The binder covers a patch of an acetyltransferase from Bacillota where several strands run alongside loops and a helix. The surface mixes exposed hydrophobic side chains with acidic and basic ones.

Target sequence: MEYKEGKNRIYAVNDEGTEVGEVTFVPTGEDMFIIDHTGVDDVARGQGIAQELVKRAVEKAKTEGKKIIPLCPFAKSEFSKKPEYQAVQADK

The starting design is a helical minibinder of 92 residues: MTLEELLEILERNADSSEARIYLYILEYFLRLANSDSGSPPMDEDDMRSYLDHFDEILEYVTDNGLISREDARELRREFREIMERRLRRRRR

Predicted structure:
Amino acid sequence: MEYKEGKNRIYAVNDEGTEVGEVTFVPTGEDMFIIDHTGVDDVARGQGIAQELVKRAVEKAKTEGKKIIPLCPFAKSEFSKKPEYQAVQADK
Amino acid sequence: MTLEELLEILERNADSSEARIYLYILEYFLRLANSDSGSPPMDEDDMRSYLDHFDEILEYVTDNGLISREDARELRREFREIMERRLRRRRR
Repeated sequence: MEYKEGKNRIYAVNDEGTEVGEVTFVPTGEDMFIIDHTGVDDVARGQGIAQELVKRAVEKAKTEGKKIIPLCPFAKSEFSKKPEYQAVQADK
Repeated sequence: MTLEELLEILERNADSSEARIYLYILEYFLRLANSDSGSPPMDEDDMRSYLDHFDEILEYVTDNGLISREDARELRREFREIMERRLRRRRR
């Protein structure tokens, strides 16, 4: 599984070159972005792809010195479960 | 009252980090409400999360005396209708 960065998104590509998942962002303010969607194709679910996508979004925020508003349901759940993600959570 | 009027009220009164987070989320929701095009797809889980966040914004602005509870109930009904229309269009 390969993870690539696009414009306002990170996406997962399988060994056949097919995109099977993504996390998308909405830049907001000067120092923040919203995670507005996290999705994985049904056939690729259960492999930890969505978790890895959010992890990479957190790493992106750390690298860029930004904060995240985890609006989508999956991202919201991940931020509630993983205290280390709260370091980049907006209003934390 | 309209969603645009709510945005203006929040903009003028966003003097804390919490208020600014709500402002950014509301700006995103307004873009969703005004877009009929093939914007990022919205599923049922997204809608549920967006309704919950909108309720948080409404609670914030009513608790701070920025809008009446009557206006908040009207805005909640309007936003739900917009999100339901958007979800229905996707399913068609």

Every structure and outcome here is a computational prediction, and none has been tested by experiment.

At the start, the binder's second helix lies across target strand residues V26, T28, M32, I34, D36 and I69. Its third helix meets target P73 and K76, and both helices touch L71 in a target loop. All mutations are in the binder, and each mutant is built on the best design so far and compared with it.

## Mutant 1: S39->H and Y50->F

Adding S39->H and Y50->F to the binder is predicted to make binding tighter. Loop position 39 has no lasting target contact as either residue. In helix 3, Y50 rests on target L71 and hydrogen bonds to the backbone of target D36, while F50 keeps only the packing. Binder I25 also gains contact with target L71, and binder P40 with target T24. The hydroxyl appears dispensable, though the two mutations are not separated here. Both are carried forward.

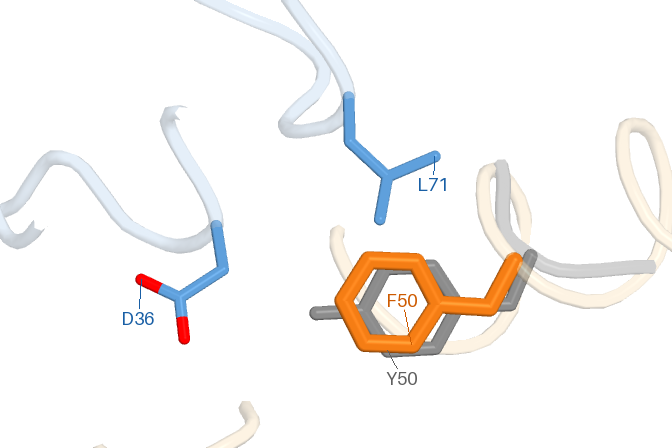
Y50->F beside target D36 and L71, with the old side chain in gray, the new one in orange and target residues in blue. Here and below, any dashes link polar atoms that lie close in one sampled model; the description keeps to bonds found in a majority of the models.

## Mutant 2: I21->T and Y28->F

The predicted annotation for I21->T with Y28->F is roughly affinity-neutral. Both sit in helix 2. The smaller T21 keeps target I69 and D91 but lets go of target A90. F28 covers target V26, I34, D36 and L71 as tyrosine does, without the hydrogen bond to D36. In this setting the ring seems to do most of the work. Neither mutation is kept.

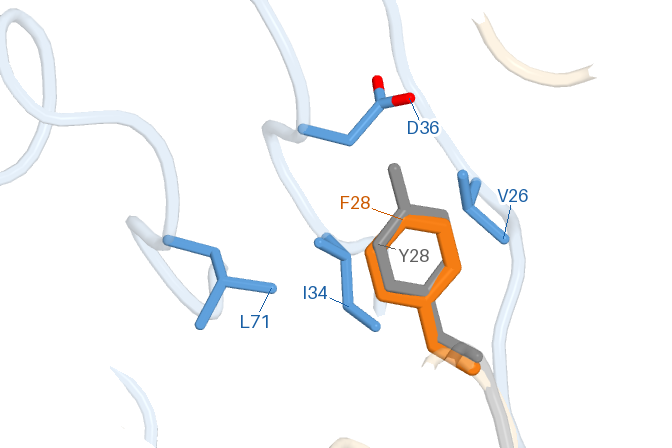
Y28->F among target V26, I34, D36 and L71.

## Mutant 3: Y24->L and F29->M

Where Y24->L and F29->M are made, the binder's computed affinity falls steeply. In helix 2, Y24 spans target T28, G29, M32 and I69, whereas leucine reaches only T28 and M32. M29 loses the hold that F29 has on target L71, and the contacts gained by binder I25 and P40 disappear. A flexible methionine may be a poor substitute for a broad ring against leucine, but either mutation could contribute. Both are dropped.

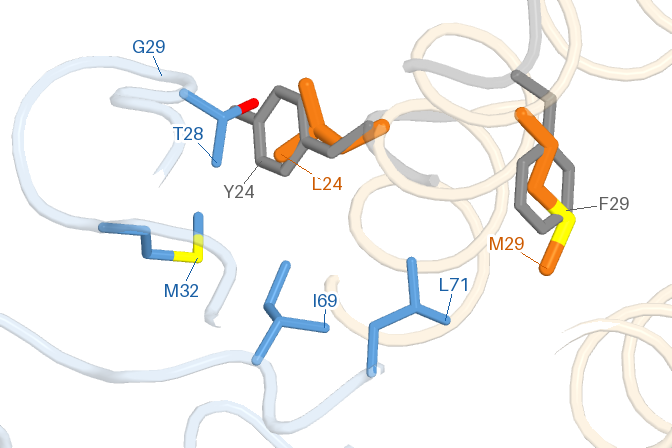
Y24->L and F29->M with target T28, G29, M32, I69 and L71.

## Mutant 4: Y24->A and D46->E

Binding to the target after Y24->A and D46->E is predicted to improve. A24 retains only target T28 from the tyrosine's footprint. In helix 3, E46 keeps the hydrogen bond that aspartate makes to target H37 and, being a methylene longer, also lies against target P73. Binder I21 and Y22 now meet target K92, while binder I25 leaves target L71 and binder P40 leaves target T24. A large side chain at 24 appears unnecessary. Both mutations are carried forward.

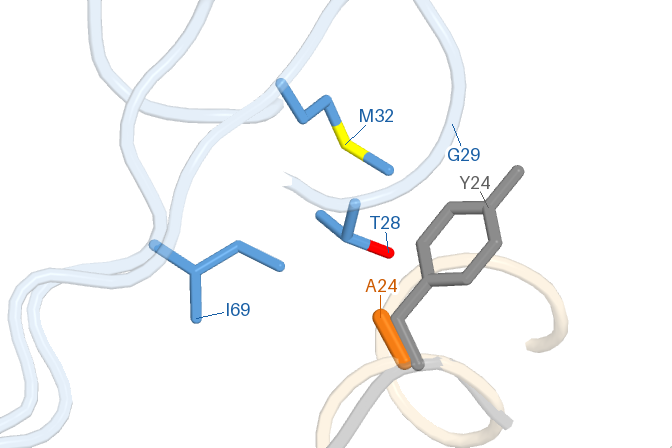
Y24->A facing target T28, G29, M32 and I69.

## Mutant 5: E46->D

Due to E46->D, the modelled interaction is undermined. This reversal isolates one half of the previous mutant. With A24 present, the shorter aspartate makes no hydrogen bond to target H37 and only grazes target P73. The charge is the same, so reach is the likely advantage of glutamate. E46 stays.

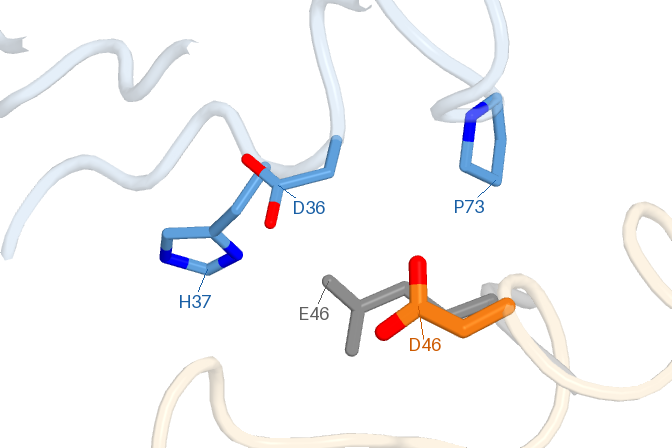
E46->D near target D36, H37 and P73.

## Mutant 6: E18->L and E56->T

The variant with E18->L and E56->T underperforms the best design so far in predicted binding. E18 in helix 2 lies against target K92, and E56 in helix 3 forms a salt bridge with the same lysine. Neither replacement holds a target contact, and binder I21 and Y22 lose the lysine too. The two acids plausibly help keep this flexible, positive residue against the binder. Both glutamates are retained.

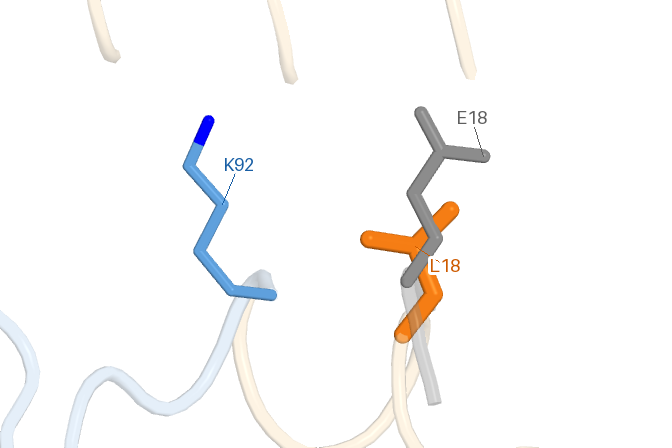
E18->L beside target K92.

## Mutant 7: S17->K and D45->I

Adding S17->K and D45->I is expected to make binding weaker. In helix 2, S17 touches target K92, whereas K17 hydrogen bonds to the backbone of target A90. In helix 3, I45 settles on target P73, which D45 only brushes. Against these gains, binder E18, I21 and Y22 all lose target K92. Repulsion between the lysines is a reasonable guess, although K17 is not tried alone. The pair is discarded.

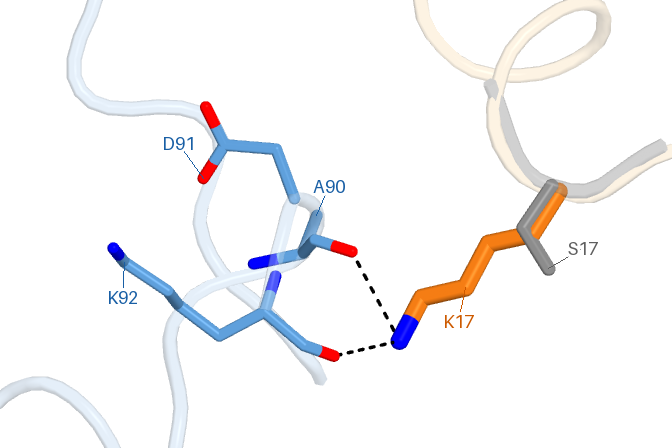
S17->K near target A90, D91 and K92.

## Mutant 8: I25->E

The computed annotation for I25->E is affinity-reducing. I25, in helix 2, sits on target I69, and glutamate touches both that residue and target L71. The footprint widens, but both partners are hydrophobic. The carboxylate probably gives up water without finding a polar partner in return. I25 stays.

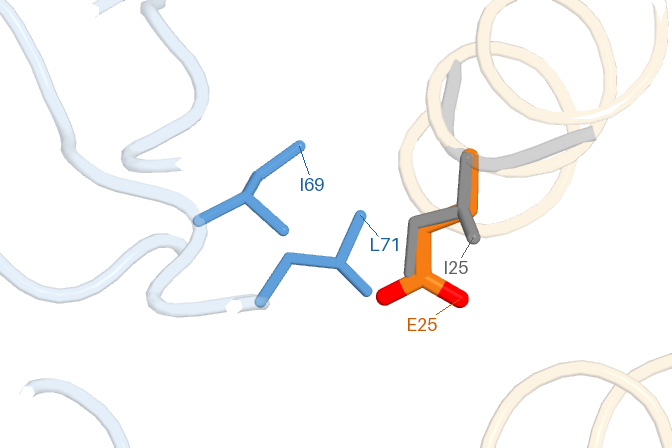
I25->E against target I69 and L71.

## Mutant 9: I21->E

Where I21->E is made, predicted affinity drops sharply. I21 nestles among target I69, A90, D91 and K92. Glutamate keeps I69 and A90 but brings its negative charge close to target D91, and target K92 loses contact with both this position and binder Y22. Since neutral threonine is tolerated in mutant 2, charge is the likelier problem than the loss of isoleucine's shape. The mutation is not kept.

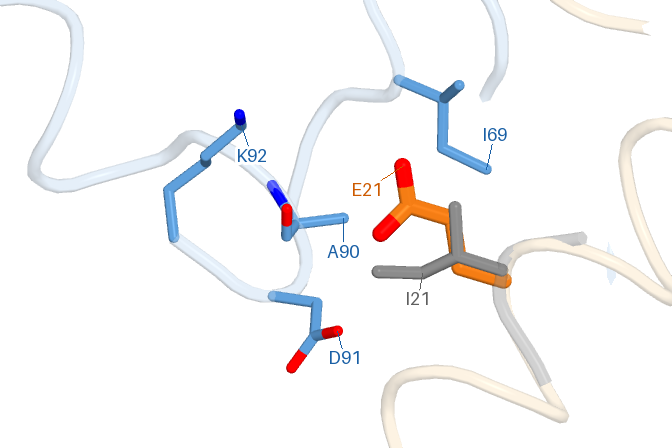
I21->E among target I69, A90, D91 and K92.

## Mutant 10: F50->Y

Binding to the target after F50->Y is computed to be reduced. Either ring rests on target L71, but the restored hydroxyl does not recover its original hydrogen bond to the backbone of target D36. Nearby, target H37 gains contact with binder H39 while losing binder P40 and its hydrogen bond with binder E46. The hydroxyl may unsettle this neighbouring arrangement. F50 stays.

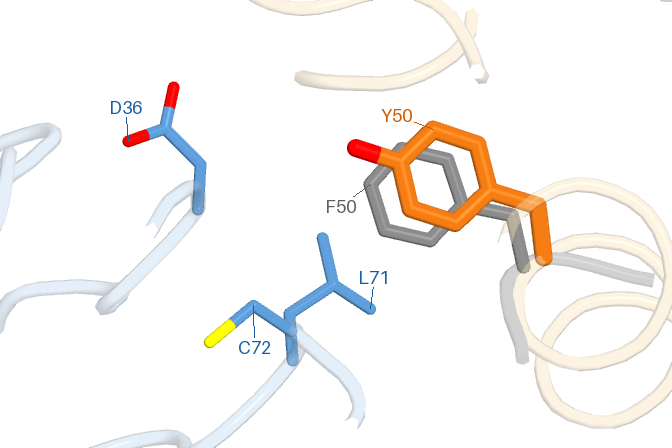
F50->Y beside target D36, L71 and C72.

## Mutant 11: Y28->R

Due to Y28->R, the predicted interaction is severely undermined. Arginine forms a salt bridge with target D36 and still touches target V26, but gives up the ring's packing on target I34 and L71. Binder I21 and Y22 also lose target K92, and binder E46 loses its bond to target H37. A charge pair apparently cannot make up for uncovering this hydrophobic patch. Y28 is retained.

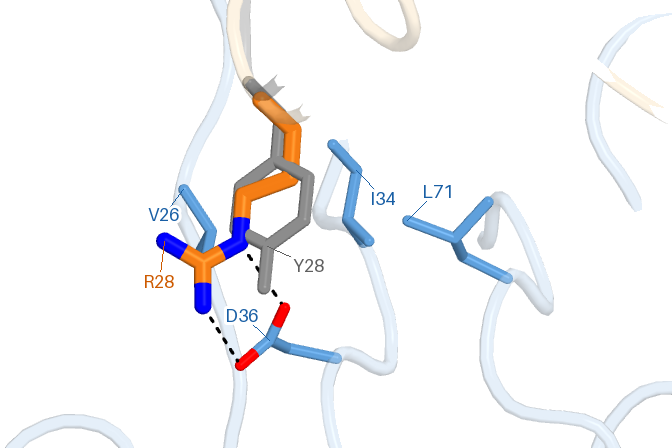
Y28->R with target V26, I34, D36 and L71.

## Mutant 12: Y28->L and F29->I

The variant with Y28->L and F29->I falls far short of the best design so far in modelled binding. L28 reaches target V26 and I34 but not D36 or L71, and I29 also loses target L71. Binder H39 picks up a hydrogen bond to target D36, while binder E18, I21 and Y22 part from target K92. Both replacements are hydrophobic, which suggests that the size and shape of one or both rings matter. Neither is kept.

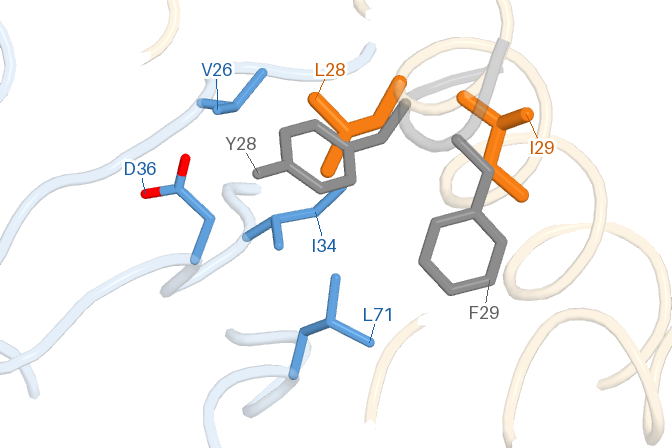
Y28->L and F29->I facing target V26, I34, D36 and L71.

## Mutant 13: E27->N and F50->M

Adding E27->N and F50->M is predicted to weaken binding. E27, in helix 2, only skims target T28, and asparagine has no stable contact. M50 gives up target L71, although binder I25 now reaches that leucine. Losing the ring at 50 looks like the larger change, but the two effects cannot be separated. The pair is dropped.

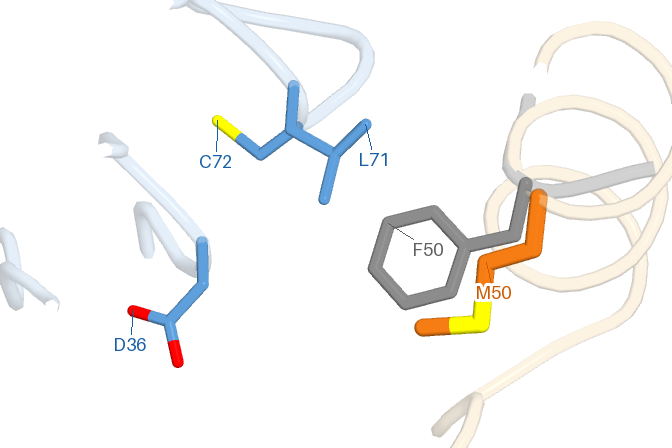
F50->M near target D36, L71 and C72.

## Mutant 14: Y28->I

The predicted annotation for Y28->I is strongly affinity-reducing. Tyrosine covers target V26, I34, D36 and L71, but the isoleucine mutant cannot be placed reliably on the target, so there are no new contacts to interpret. A short, branched side chain presumably cannot span the same patch. Y28 stays.

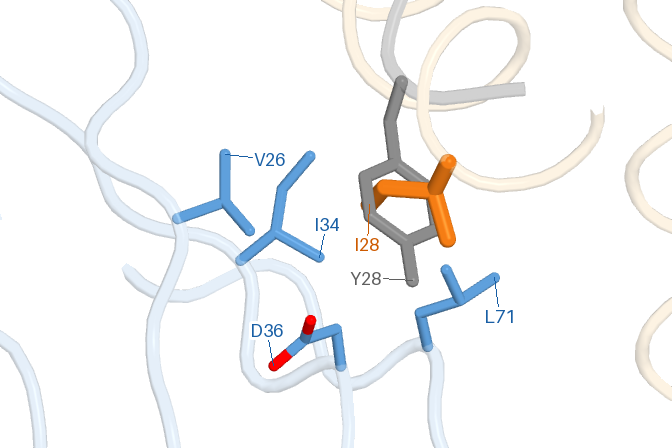
Y28->I with target V26, I34, D36 and L71.

## Mutant 15: F29->Y and E56->D

Where F29->Y and E56->D are made, the binder's expected affinity declines. Y29 still lies on target L71, now joined by binder I25. D56 loses the salt bridge to target K92, and binder E18, I21 and Y22 lose that lysine as well. Aspartate may be too short here, as at position 46, though a cost from the new hydroxyl at 29 remains possible. Neither mutation is carried forward.

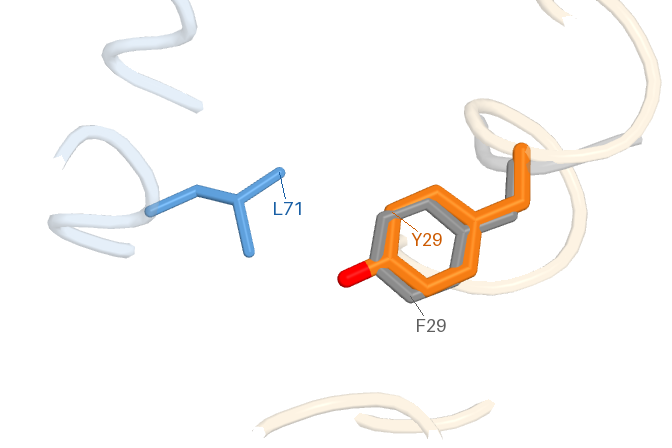
F29->Y beside target L71.

## Mutant 16: Y28->F and F50->Y

Binding to the target after Y28->F and F50->Y is predicted to be greatly reduced. Both rings keep their packing partners. Position 28 loses its hydrogen bond to target D36, while Y50 gains one to that residue's backbone. These contacts do not explain so large a drop. F50->Y is already unfavorable alone, and the further loss suggests that the Y28 hydroxyl matters more here than in mutant 2. Both mutations are discarded.

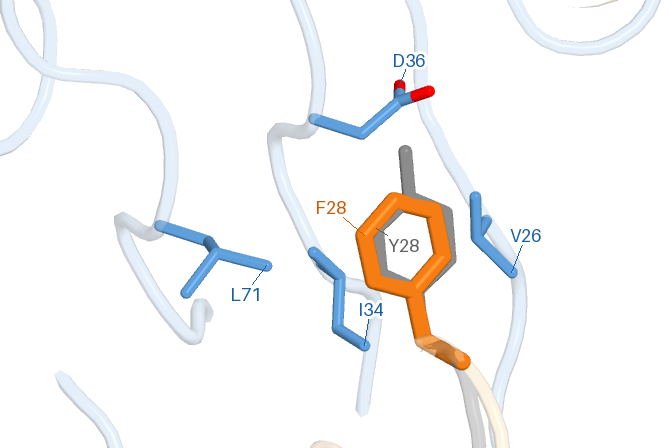
Y28->F against target V26, I34, D36 and L71.

## Mutant 17: H53->S

Due to H53->S, the modelled interaction is reinforced. H53, in helix 3, leans on target L71, whereas serine hydrogen bonds to target K76. Binder S49 gains hydrogen bonding to the same lysine, including through backbone, and binder D45 now rests on target P73. The smaller side chain probably lets helix 3 sit more snugly against the target's helix. The mutation is carried forward.

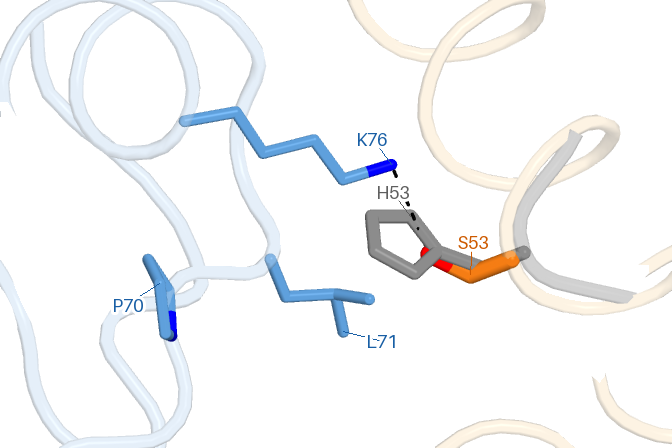
H53->S near target P70, L71 and K76.

## Mutant 18: E8->A and R90->A

The variant with E8->A and R90->A roughly parallels the best design so far in predicted binding. Binder position 8 is in helix 1 and binder position 90 is in a loop. Neither engages the target consistently before or after mutation, which probably explains the indifference. Neither mutation is kept.

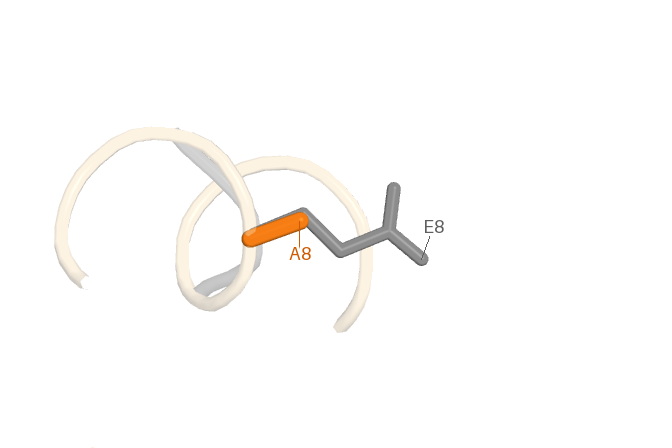
E8->A, with no target residue close enough to be drawn.

## The resulting design

The best design overall is mutant 17, which carries Y24->A, S39->H, D46->E, Y50->F and H53->S. It is predicted to bind far better than the start, and its interface is modelled with confidence.

Final sequence: MTLEELLEILERNADSSEARIYLAILEYFLRLANSDSGHPPMDEDEMRSFLDSFDEILEYVTDNGLISREDARELRREFREIMERRLRRRRR

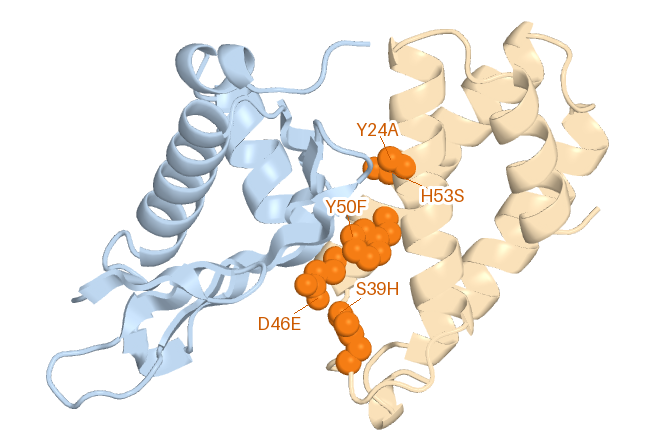
The whole final complex, with the target in pale blue, the binder in pale orange and side chains that differ from the start as orange spheres.

The predictions favor an aromatic core of binder Y28, F29 and F50 around target L71. Position 28 has the clearest preference: a ring that also covers target V26 and I34, preferably tyrosine for its bond to target D36. Position 50 does better with phenylalanine than tyrosine, while the case for F29 rests on paired mutations. Beside this core, binder positions 21 and 25 favor uncharged side chains such as isoleucine over target I69, and alanine suffices at binder position 24.

Around the rim, the predictions favor polar side chains of suitable length. Binder E46 reaches target H37 and P73, and the small binder S49 and S53 hydrogen bond to target K76. Binder E18 and E56 appear to hold target K92, though they too are only changed in paired mutants.

For predicted affinity, the changes to avoid are non-aromatic residues in the core, acids at binder positions 21 or 25, and a shorter acid at 46. With less certainty, the same goes for a shorter acid at 56 and a positive charge at 17, next to target K92.